An antibody Fv against a DUF1292 protein from Tissierellia

A tyrosine stood near the start of the target chain, in a strand leading into a short alanine-leucine loop, with a ring suited to packing and a hydroxyl able to form hydrogen bonds. The target was a DUF1292 domain-containing protein from Tissierellia, or possibly one domain of it.

Target sequence: MPEKHIFYDALGNEIEFVVKAKFNFDDQEYVALLPAKEIDALTYILKIEMNDDGEEVLVHVDDEELEEATDIYEEIIKNHLQ

Starting Fv: VH: DVQLQESGPSLVKPSQTLSLTCSVTGDSITSGSWSWIRKFPGNRLEYMGYVDRNGSRFYNPSLKSRISITRDTSKNQYYLDLNSVTTEDTATYYCANLKRGYWGQGTLVTVSA VL: DIVLTQSPATLSVTPGNSVSLSCRASQSVGNALHWYQQKSHESPRLLIKAASTLESGIPSRFSGSGSGTDFTLSINSVETEDFGMYFCQQPYGFNVTFGGGTKLEIK

In silico complex, binder last:
């Protein structure tokens, strides 16, 4: 049931992630990802951009943007756990 | 078999954009992930980011959106742009394939007025 | 970010003796921990991948151990060619990090 995506790490390995949330903030789309095989792994928050070929790509965000996006994600998770 | 070679200017003025090219031979850049790493004076390594086989780009957040890594698959090259440089960006810059453990020779870029 | 803390910062050793270098991760990385050697004026050289797998062409006096948060690189009977910098690296997820390095120098 959970949406899963395959991403590639810095070594080129396939990493299966569970999409925990997709959300928008300030006209930017974000995704929260959790490695599918590791229950205690950290959640990654990345922004989604389109490259020149029309494909979605994931881009890291700077610390200030990450703090804002994390606050939004944590509110989403908090409401879900109620 | 796989060789990586950095190229670009060795001197950049503060506030300008540092732009480097990595030329790859012996493998296609669409077959894996390709990284940029830099070494500061004093031997500290900093991972800068990578472009994956699909063209997704993943950056070290400490670079505060100053970084862009792009590629040209027809030339089998990938690129580093680092905006708004300061003297603290003086470093030896490496391109690398971390899976194979292959690194370029490195290129020293000095940021000075 | 996962912070890798290497200790000691400098390790002085007489050739022929054995040493251990520590790398501690701020959170578990499983076995996803690599070790590099970098000598002066050279590019980094991969020694150990996945905590304990010796890279092809690396002398058997090098070994790696550990998992989770605590990792060790061991050099049995240090040779003069082994002096230089050693870095641990975690490639877990999207955000590769390096340790601060340990300088191995002659005593």
């Amino acid at each position: 049931m959970p949406e899963k995506h395959i991403f590639y790490d810095a070594l080129g390995n396939e990493i299966e992630f569970v999409v925990k949330a997709k959300f928008n903030f300030d006209d930017q789309e974000y995704v929260a990802l959790l490695p599918a095989k590791e229950i205690d792994a950290l959640t990654y928050i990345l922004k989604i951009e389109m490259n020149d070929d029309g494909e979605e790509v994931l881009v890291h965000v700077d610390d200030e943007e990450l703090e804002e996006a994390t606050d939004i994600y944590e509110e989403i998770i908090k409401n879900h756990l109620q | 078999d796989v060789q990586l070679q950095e190229s670009g200017p060795s001197l950049v003025k503060p506030s300008q954009t540092l732009s480097l090219t990595c030329s790859v031979t012996g493998d296609s850049i669409t077959s894996g992930s390709w990284s940029w790493i830099r070494k500061f004076p004093g031997n500290r390594l900093e991972y800068m980011g990578y472009v994956d086989r699909n063209g997704s780009r993943f950056y070290n957040p400490s670079l505060k959106s100053r970084i862009s890594i792009t590629r040209d698959t027809s030339k089998n090259q990938y690129y580093l742009d680092l905006n708004s440089v300061t003297t603290e960006d003086t470093a030896t810059y490496y391109c690398a394939n971390l899976k194979r453990g292959y690194w370029g020779q490195g290129t020293l870029v000095t940021v000075s007025a | 970010d996962i912070v890798l803390t290497q200790s000691p910062a400098t390790l002085s050793v007489t050739p022929g003796n054995s040493v251990s270098l520590s790398c501690r991760a701020s959170q578990s990385v499983g076995n996803a921990l690599h070790w590099y050697q970098q000598k002066s004026h050279e590019s980094p050289r991969l020694l150990i991948k996945a905590a304990s797998t010796l890279e092809s062409g690396i002398p058997s006096r090098f070994s790696g151990s550990g998992s989770g948060t605590d990792f060790t690189l061991s050099i049995n009977s240090v040779e003069t060619e082994d002096f230089g910098m050693y870095f641990c690296q975690q490639p877990y997820g999207f955000n590769v990090t390096f340790g601060g390095g340990t300088k191995l120098e002659i005593k």

All structures and binding changes here were computational predictions rather than observations. Residues are numbered sequentially along each chain, not by an antibody scheme. Each step modified the best design so far, called the parent, beginning with an Fv that had no reliable modelled position on the target.

The first step changed heavy-chain tyrosine 50 to glutamine and asparagine 54 to valine, both in CDR-H2, and light-chain tyrosine 92 to tryptophan in CDR-L3. Once these were in the sequence, predicted affinity was lower. Neither design docked convincingly, so contacts offered no explanation, and the parent stayed.

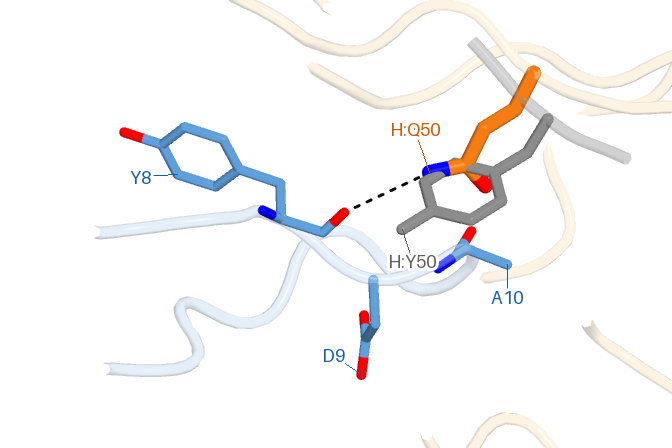
Heavy-chain tyrosine 50 to glutamine near target Tyr8, Asp9 and Ala10, with the old side chain gray, the new one orange and target residues blue. Only one of the repeated predictions is pictured each time, with dashes for its possible hydrogen bonds; only those that persist from model to model count as bonds in the text.

Step two changed heavy-chain aspartate 52 to phenylalanine and arginine 53 to tryptophan, with light-chain asparagine 95 to glutamine. Edited this way, the Fv was predicted to bind less strongly. Exchanging two CDR-H2 charges for aromatic rings left its placement unresolved, and the replacements were dropped.

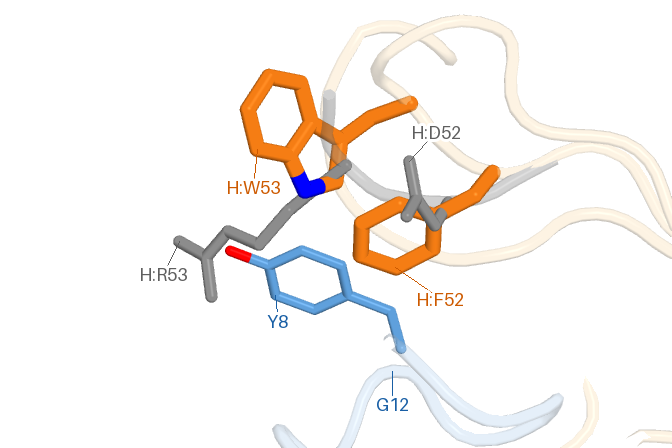
Heavy-chain aspartate 52 to phenylalanine and arginine 53 to tryptophan, near target Tyr8 and Gly12.

Step three changed heavy-chain arginine 53 to glutamine and phenylalanine 58 to tyrosine, with light-chain proline 91 to valine. For predicted binding, the combination was beneficial, and it became the parent. A defined complex now appeared. Heavy-chain Gln53 lay against target Tyr8, heavy-chain Tyr58 against target Leu58 and His60, and light-chain Val91 against target Asp9 and Leu11. Each supplied packing surface, though none could be credited alone.

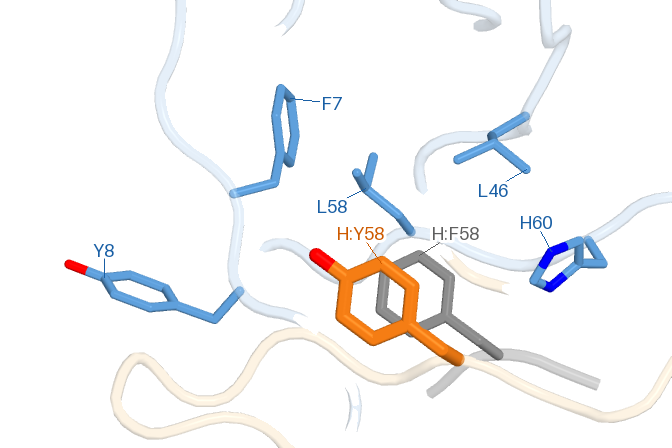
Heavy-chain phenylalanine 58 to tyrosine, with target Phe7, Tyr8, Leu46, Leu58 and His60.

Step four changed heavy-chain serine 33 to isoleucine in CDR-H1 and tyrosine 58 to serine, with light-chain phenylalanine 94 to leucine. With these in place, predicted affinity was far lower, and the parent was kept. The variant had no dependable docking. Heavy-chain Ser33 had hydrogen-bonded to the target's Asp9 backbone, which an isoleucine side chain cannot do. Light-chain Phe94 had nestled among target Phe7, Phe17, Leu33, Tyr44, Leu46 and His60. Losing that ring and heavy-chain Tyr58 plausibly left a largely hydrophobic surface poorly covered.

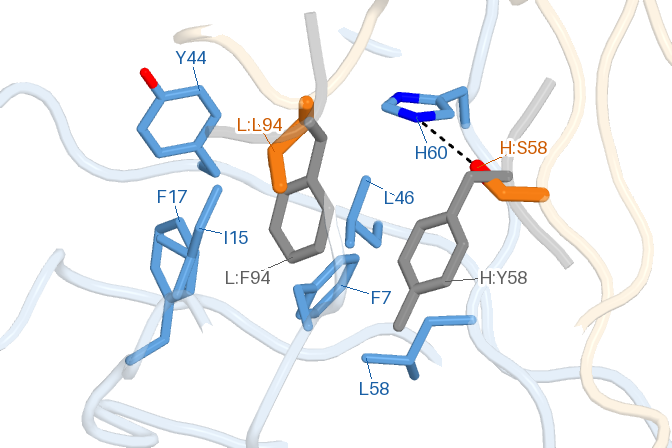
Light-chain phenylalanine 94 to leucine and heavy-chain tyrosine 58 to serine, with target Phe7, Phe17, Tyr44, Leu58 and neighbors.

Step five changed heavy-chain asparagine 54 to isoleucine and serine 56 to glycine, with light-chain glycine 93 to leucine. So edited, the Fv was expected to bind more strongly, and it became the parent. Heavy-chain Asn54 had only grazed the target, whereas isoleucine packed against target Tyr8 and Val57 and made a backbone hydrogen bond to Asn51. Light-chain Leu93 turned glancing contact into packing with target Ile15, Pro35 and Tyr44. Heavy-chain Gly56 remained marginal, while Ser33 and Gln53 gained hydrogen bonds to the target's Gly12 backbone. Added nonpolar burial probably helped.

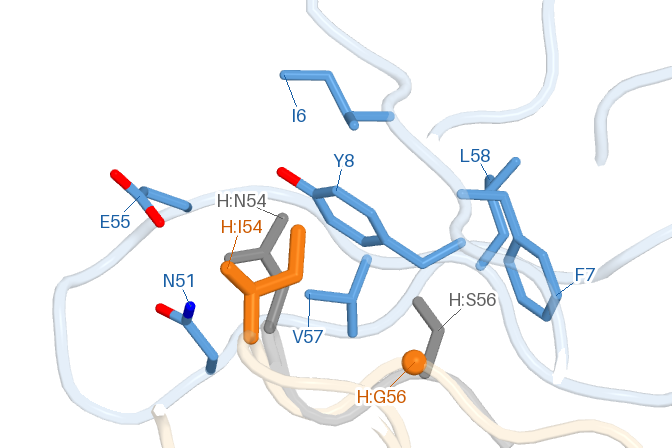
Heavy-chain asparagine 54 to isoleucine and serine 56 to glycine, with the old binder laid onto the new pose, near target Tyr8, Asn51 and Val57.

Step six changed heavy-chain serine 33 to valine and tyrosine 59 to asparagine, with light-chain asparagine 31 to aspartate in CDR-L1. As far as modelled binding went, the set was detrimental and was discarded. Valine still touched target Ala10 but, lacking a hydroxyl, gave up the bonds to the Asp9 and Gly12 backbone, a likely cost. Heavy-chain Gln53 also lost its bond to Gly12. Heavy-chain position 59 still met target His60, and light-chain position 31 stayed clear of the target.

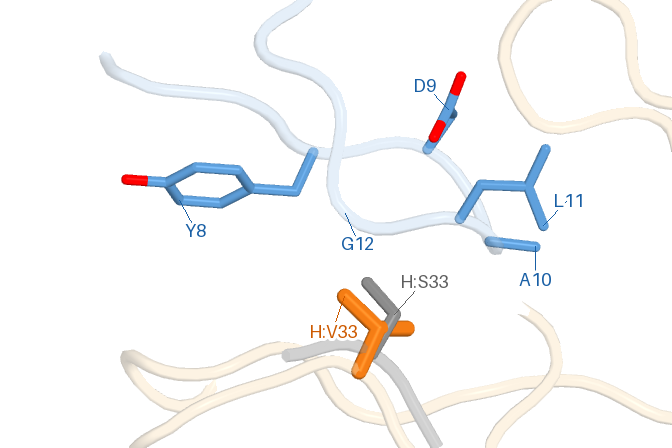
Heavy-chain serine 33 to valine, beside target Tyr8 through Gly12.

Step seven changed heavy-chain serine 35 to proline in CDR-H1 and tyrosine 59 to asparagine. Once both were present, computed affinity was higher, and both were carried forward. Proline, like serine, only brushed target Ala10. Asn59 exchanged packing on target His60 for a backbone hydrogen bond to it, and light-chain Leu93 reached target Phe17. A subtle reseating may have been responsible, and Asn59 was evidently tolerable in this company.

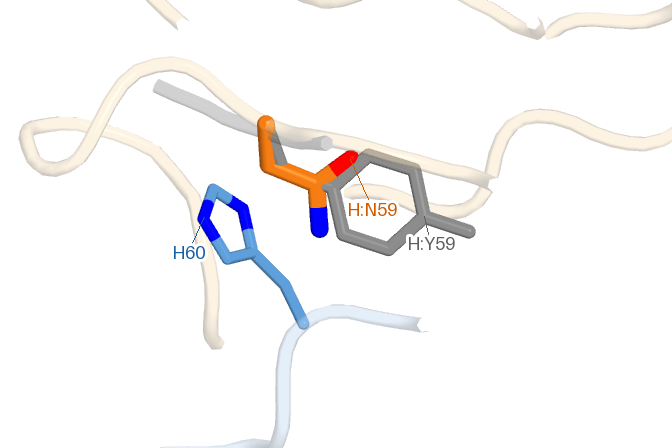
Heavy-chain tyrosine 59 to asparagine, beside target His60.

Step eight changed heavy-chain serine 33 to threonine, isoleucine 54 to serine and glycine 56 to leucine. This Fv was predicted to bind much less strongly, and the parent stood. Threonine preserved hydrogen bonding to the target backbone, but Ser54 let go of target Val57 and Asn51 and scarcely reached Tyr8. Leu56 found no lasting partner. Heavy-chain Arg57 lost its backbone pairing with target His60, and Lys64 its contact with target Asp63, suggesting that CDR-H2 had loosened broadly.

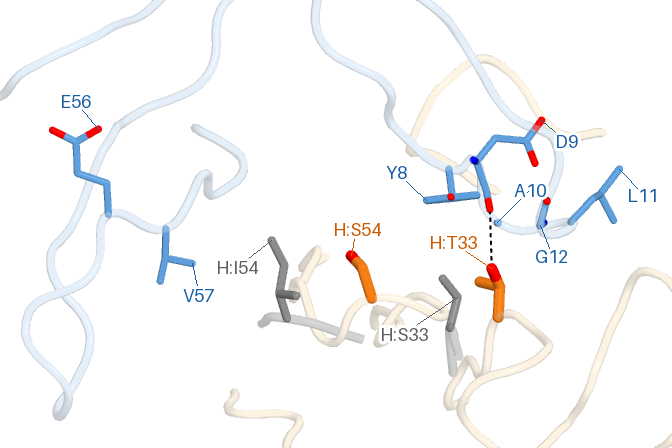
Heavy-chain serine 33 to threonine and isoleucine 54 to serine, with target Tyr8 through Gly12, Glu56 and Val57.

Step nine changed heavy-chain tyrosine 50 to histidine, isoleucine 54 to leucine and arginine 57 to tryptophan. In predicted binding terms, the set was detrimental and was not kept. Histidine still bonded to the target backbone but no longer packed on Tyr8, and leucine missed target Val57. Tryptophan retained the backbone pairing with target Leu58 and His60 but could not reproduce arginine's salt bridge to Glu49. Any of these losses could have mattered.

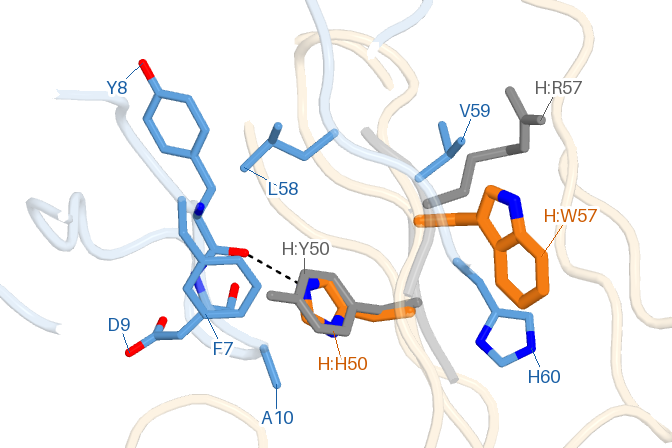
Heavy-chain tyrosine 50 to histidine and arginine 57 to tryptophan, with target Phe7 through Ala10 and Leu58 through His60.

Step ten changed heavy-chain aspartate 52 to phenylalanine and light-chain leucine 93 to serine. With the pair in place, predicted affinity was much lower, and both were dropped. No credible complex remained. Serine was presumably too small and polar to replace leucine against target Phe7, Phe17, Pro35 and Tyr44, while phenylalanine may have crowded the spot where aspartate had met target Tyr8.

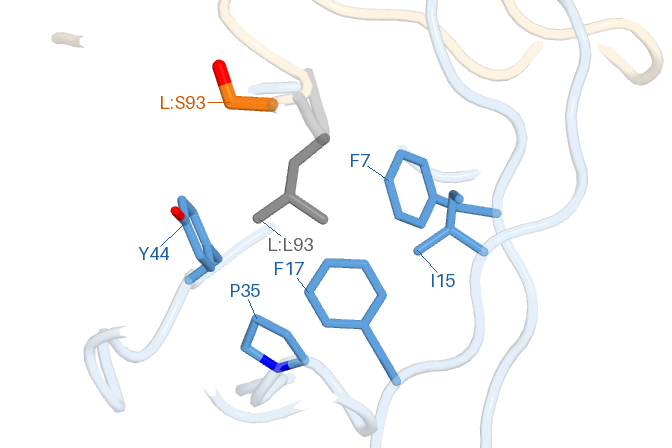
Light-chain leucine 93 to serine, with the variant laid onto the earlier pose, near target Phe7, Ile15, Phe17, Pro35 and Tyr44.

Step eleven changed heavy-chain isoleucine 54 to leucine and light-chain valine 96 to aspartate in CDR-L3. The edited Fv was expected to bind far less strongly, so the parent remained. Its placement again became uncertain. Leu54 had been compatible with docking in step nine, which cast suspicion on the aspartate. Valine had only skimmed target Ala10, but a negative charge there could have been costly to bury near an acidic target.

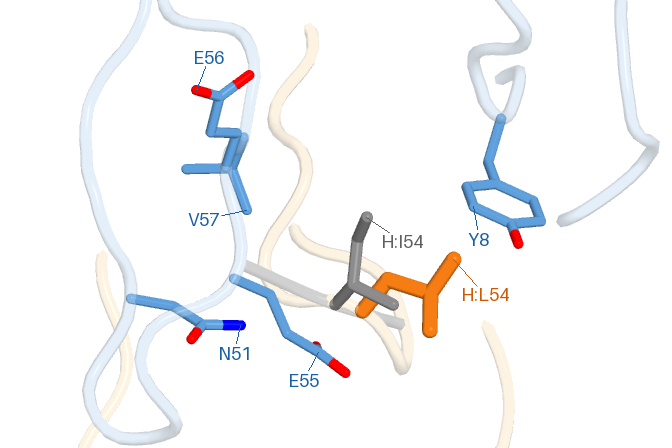
Heavy-chain isoleucine 54 to leucine, with the variant laid onto the earlier pose, near target Tyr8, Asn51 and Val57.

Step twelve changed light-chain alanine 32 to serine in CDR-L1 and asparagine 95 to serine in CDR-L3. For computed binding, the pair was beneficial and gave the new parent. Neither position engaged the target consistently before or after. Light-chain Leu93 gained packing on target Ile15, but the contacts otherwise left the improvement unexplained.

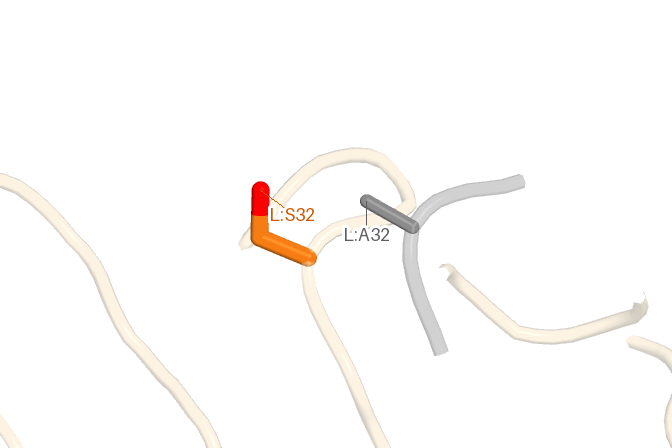
Light-chain alanine 32 to serine, with no target residue close enough to be drawn.

Step thirteen changed heavy-chain glycine 56 to isoleucine, with light-chain asparagine 31 to aspartate and tyrosine 92 to lysine. Once these were introduced, predicted affinity was far lower, and they were discarded. Light-chain Tyr92 had packed against and hydrogen-bonded to target Glu38, whereas lysine formed no salt bridge and merely grazed target Tyr44. The other two new residues made no persistent contact. Heavy-chain Gln53 lost its bond to target Gly12, and Ile54 its hold on Asn51 and Val57, perhaps because bulk at position 56 distorted the loop.

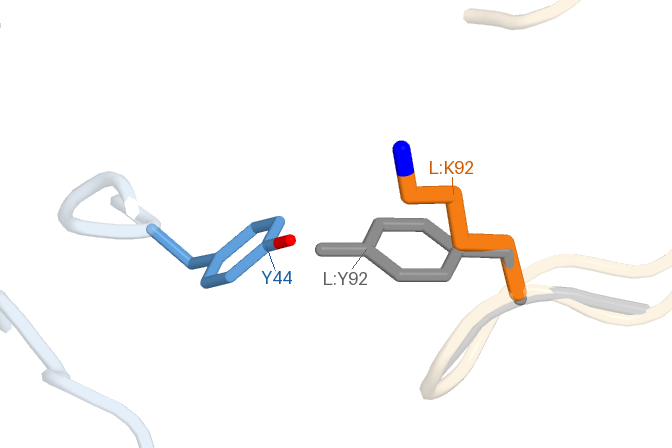
Light-chain tyrosine 92 to lysine, with the old binder laid onto the new pose, near target Tyr44.

Step fourteen changed heavy-chain serine 33 to threonine, with light-chain tyrosine 92 to lysine and phenylalanine 94 to tyrosine. So edited, the Fv was predicted to bind much less strongly, and the parent was retained. This time threonine lost the bonds to the target backbone, and lysine again failed to pair with target Glu38. Tyr94 kept target Phe7 and Tyr44 and reached His60 but left Phe17 and Leu46, possibly because its hydroxyl suited that greasy patch poorly.

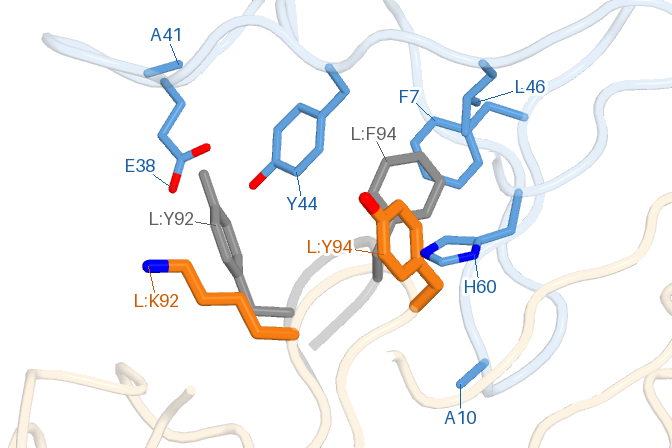
Light-chain phenylalanine 94 to tyrosine and tyrosine 92 to lysine, with target Phe7, Glu38, Tyr44, Leu46, His60 and neighbors.

Step fifteen changed heavy-chain serine 31 to arginine and serine 33 to valine, both in CDR-H1. As for predicted binding, the pair was detrimental and was not adopted. Position 31 stayed out of contact. Valine repeated the losses of step six, forfeiting the bonds to target Asp9 and Gly12 along with the one from heavy-chain Gln53, which pointed again to serine's hydroxyl.

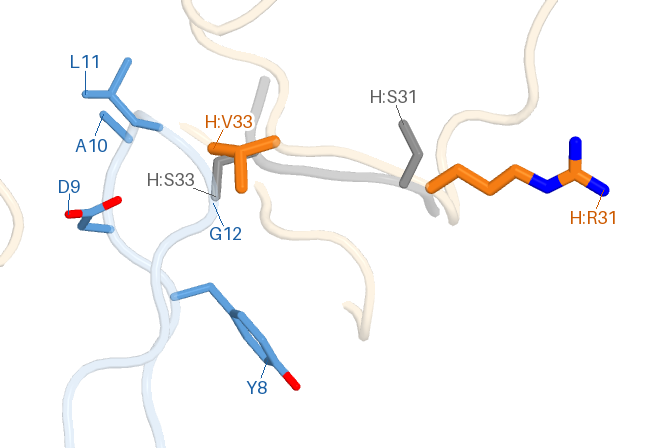
Heavy-chain serine 33 to valine and serine 31 to arginine, with target Tyr8 through Gly12.

The best design was therefore that of step twelve, combining the replacements from steps three, five, seven and twelve. It was predicted to bind far better than the starting Fv, with moderate confidence in its interface.

Final Fv: VH: DVQLQESGPSLVKPSQTLSLTCSVTGDSITSGSWPWIRKFPGNRLEYMGYVDQIGGRYNNPSLKSRISITRDTSKNQYYLDLNSVTTEDTATYYCANLKRGYWGQGTLVTVSA VL: DIVLTQSPATLSVTPGNSVSLSCRASQSVGNSLHWYQQKSHESPRLLIKAASTLESGIPSRFSGSGSGTDFTLSINSVETEDFGMYFCQQVYLFSVTFGGGTKLEIK

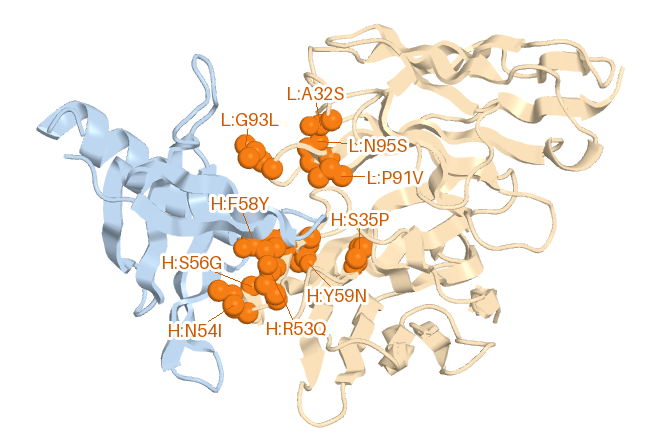
The whole final complex, with the target pale blue, the binder pale orange and side chains that differ from the start as orange spheres.

The predictions favored a binder that combined packing on the target's Tyr8 with hydrogen bonds to the backbone running from there to Gly12. Heavy-chain Tyr50 and Gln53 did both, Asp52 and the branched, nonpolar Ile54 added packing, and position 33 did best as a small hydroxyl-bearing serine. Light-chain Val91 and heavy-chain Lys99 covered target Leu11. The hydrophobic patch of target Phe7, Ile15, Phe17, Tyr44 and Leu46 favored leucine and phenylalanine at light-chain positions 93 and 94, with Tyr92 bonding to target Glu38 nearby. Heavy-chain Arg57 supplied a positive charge for target Glu49 and backbone pairing with Leu58 and His60, supported by the aromatic Tyr58.

The predictions disfavored beta-branched residues at heavy-chain 33, bulk at heavy-chain 52 or 56, serine in place of the large packing residues, lysine at light-chain 92 and aspartate at light-chain 96. Because replacements always came in groups, each preference remained an inference.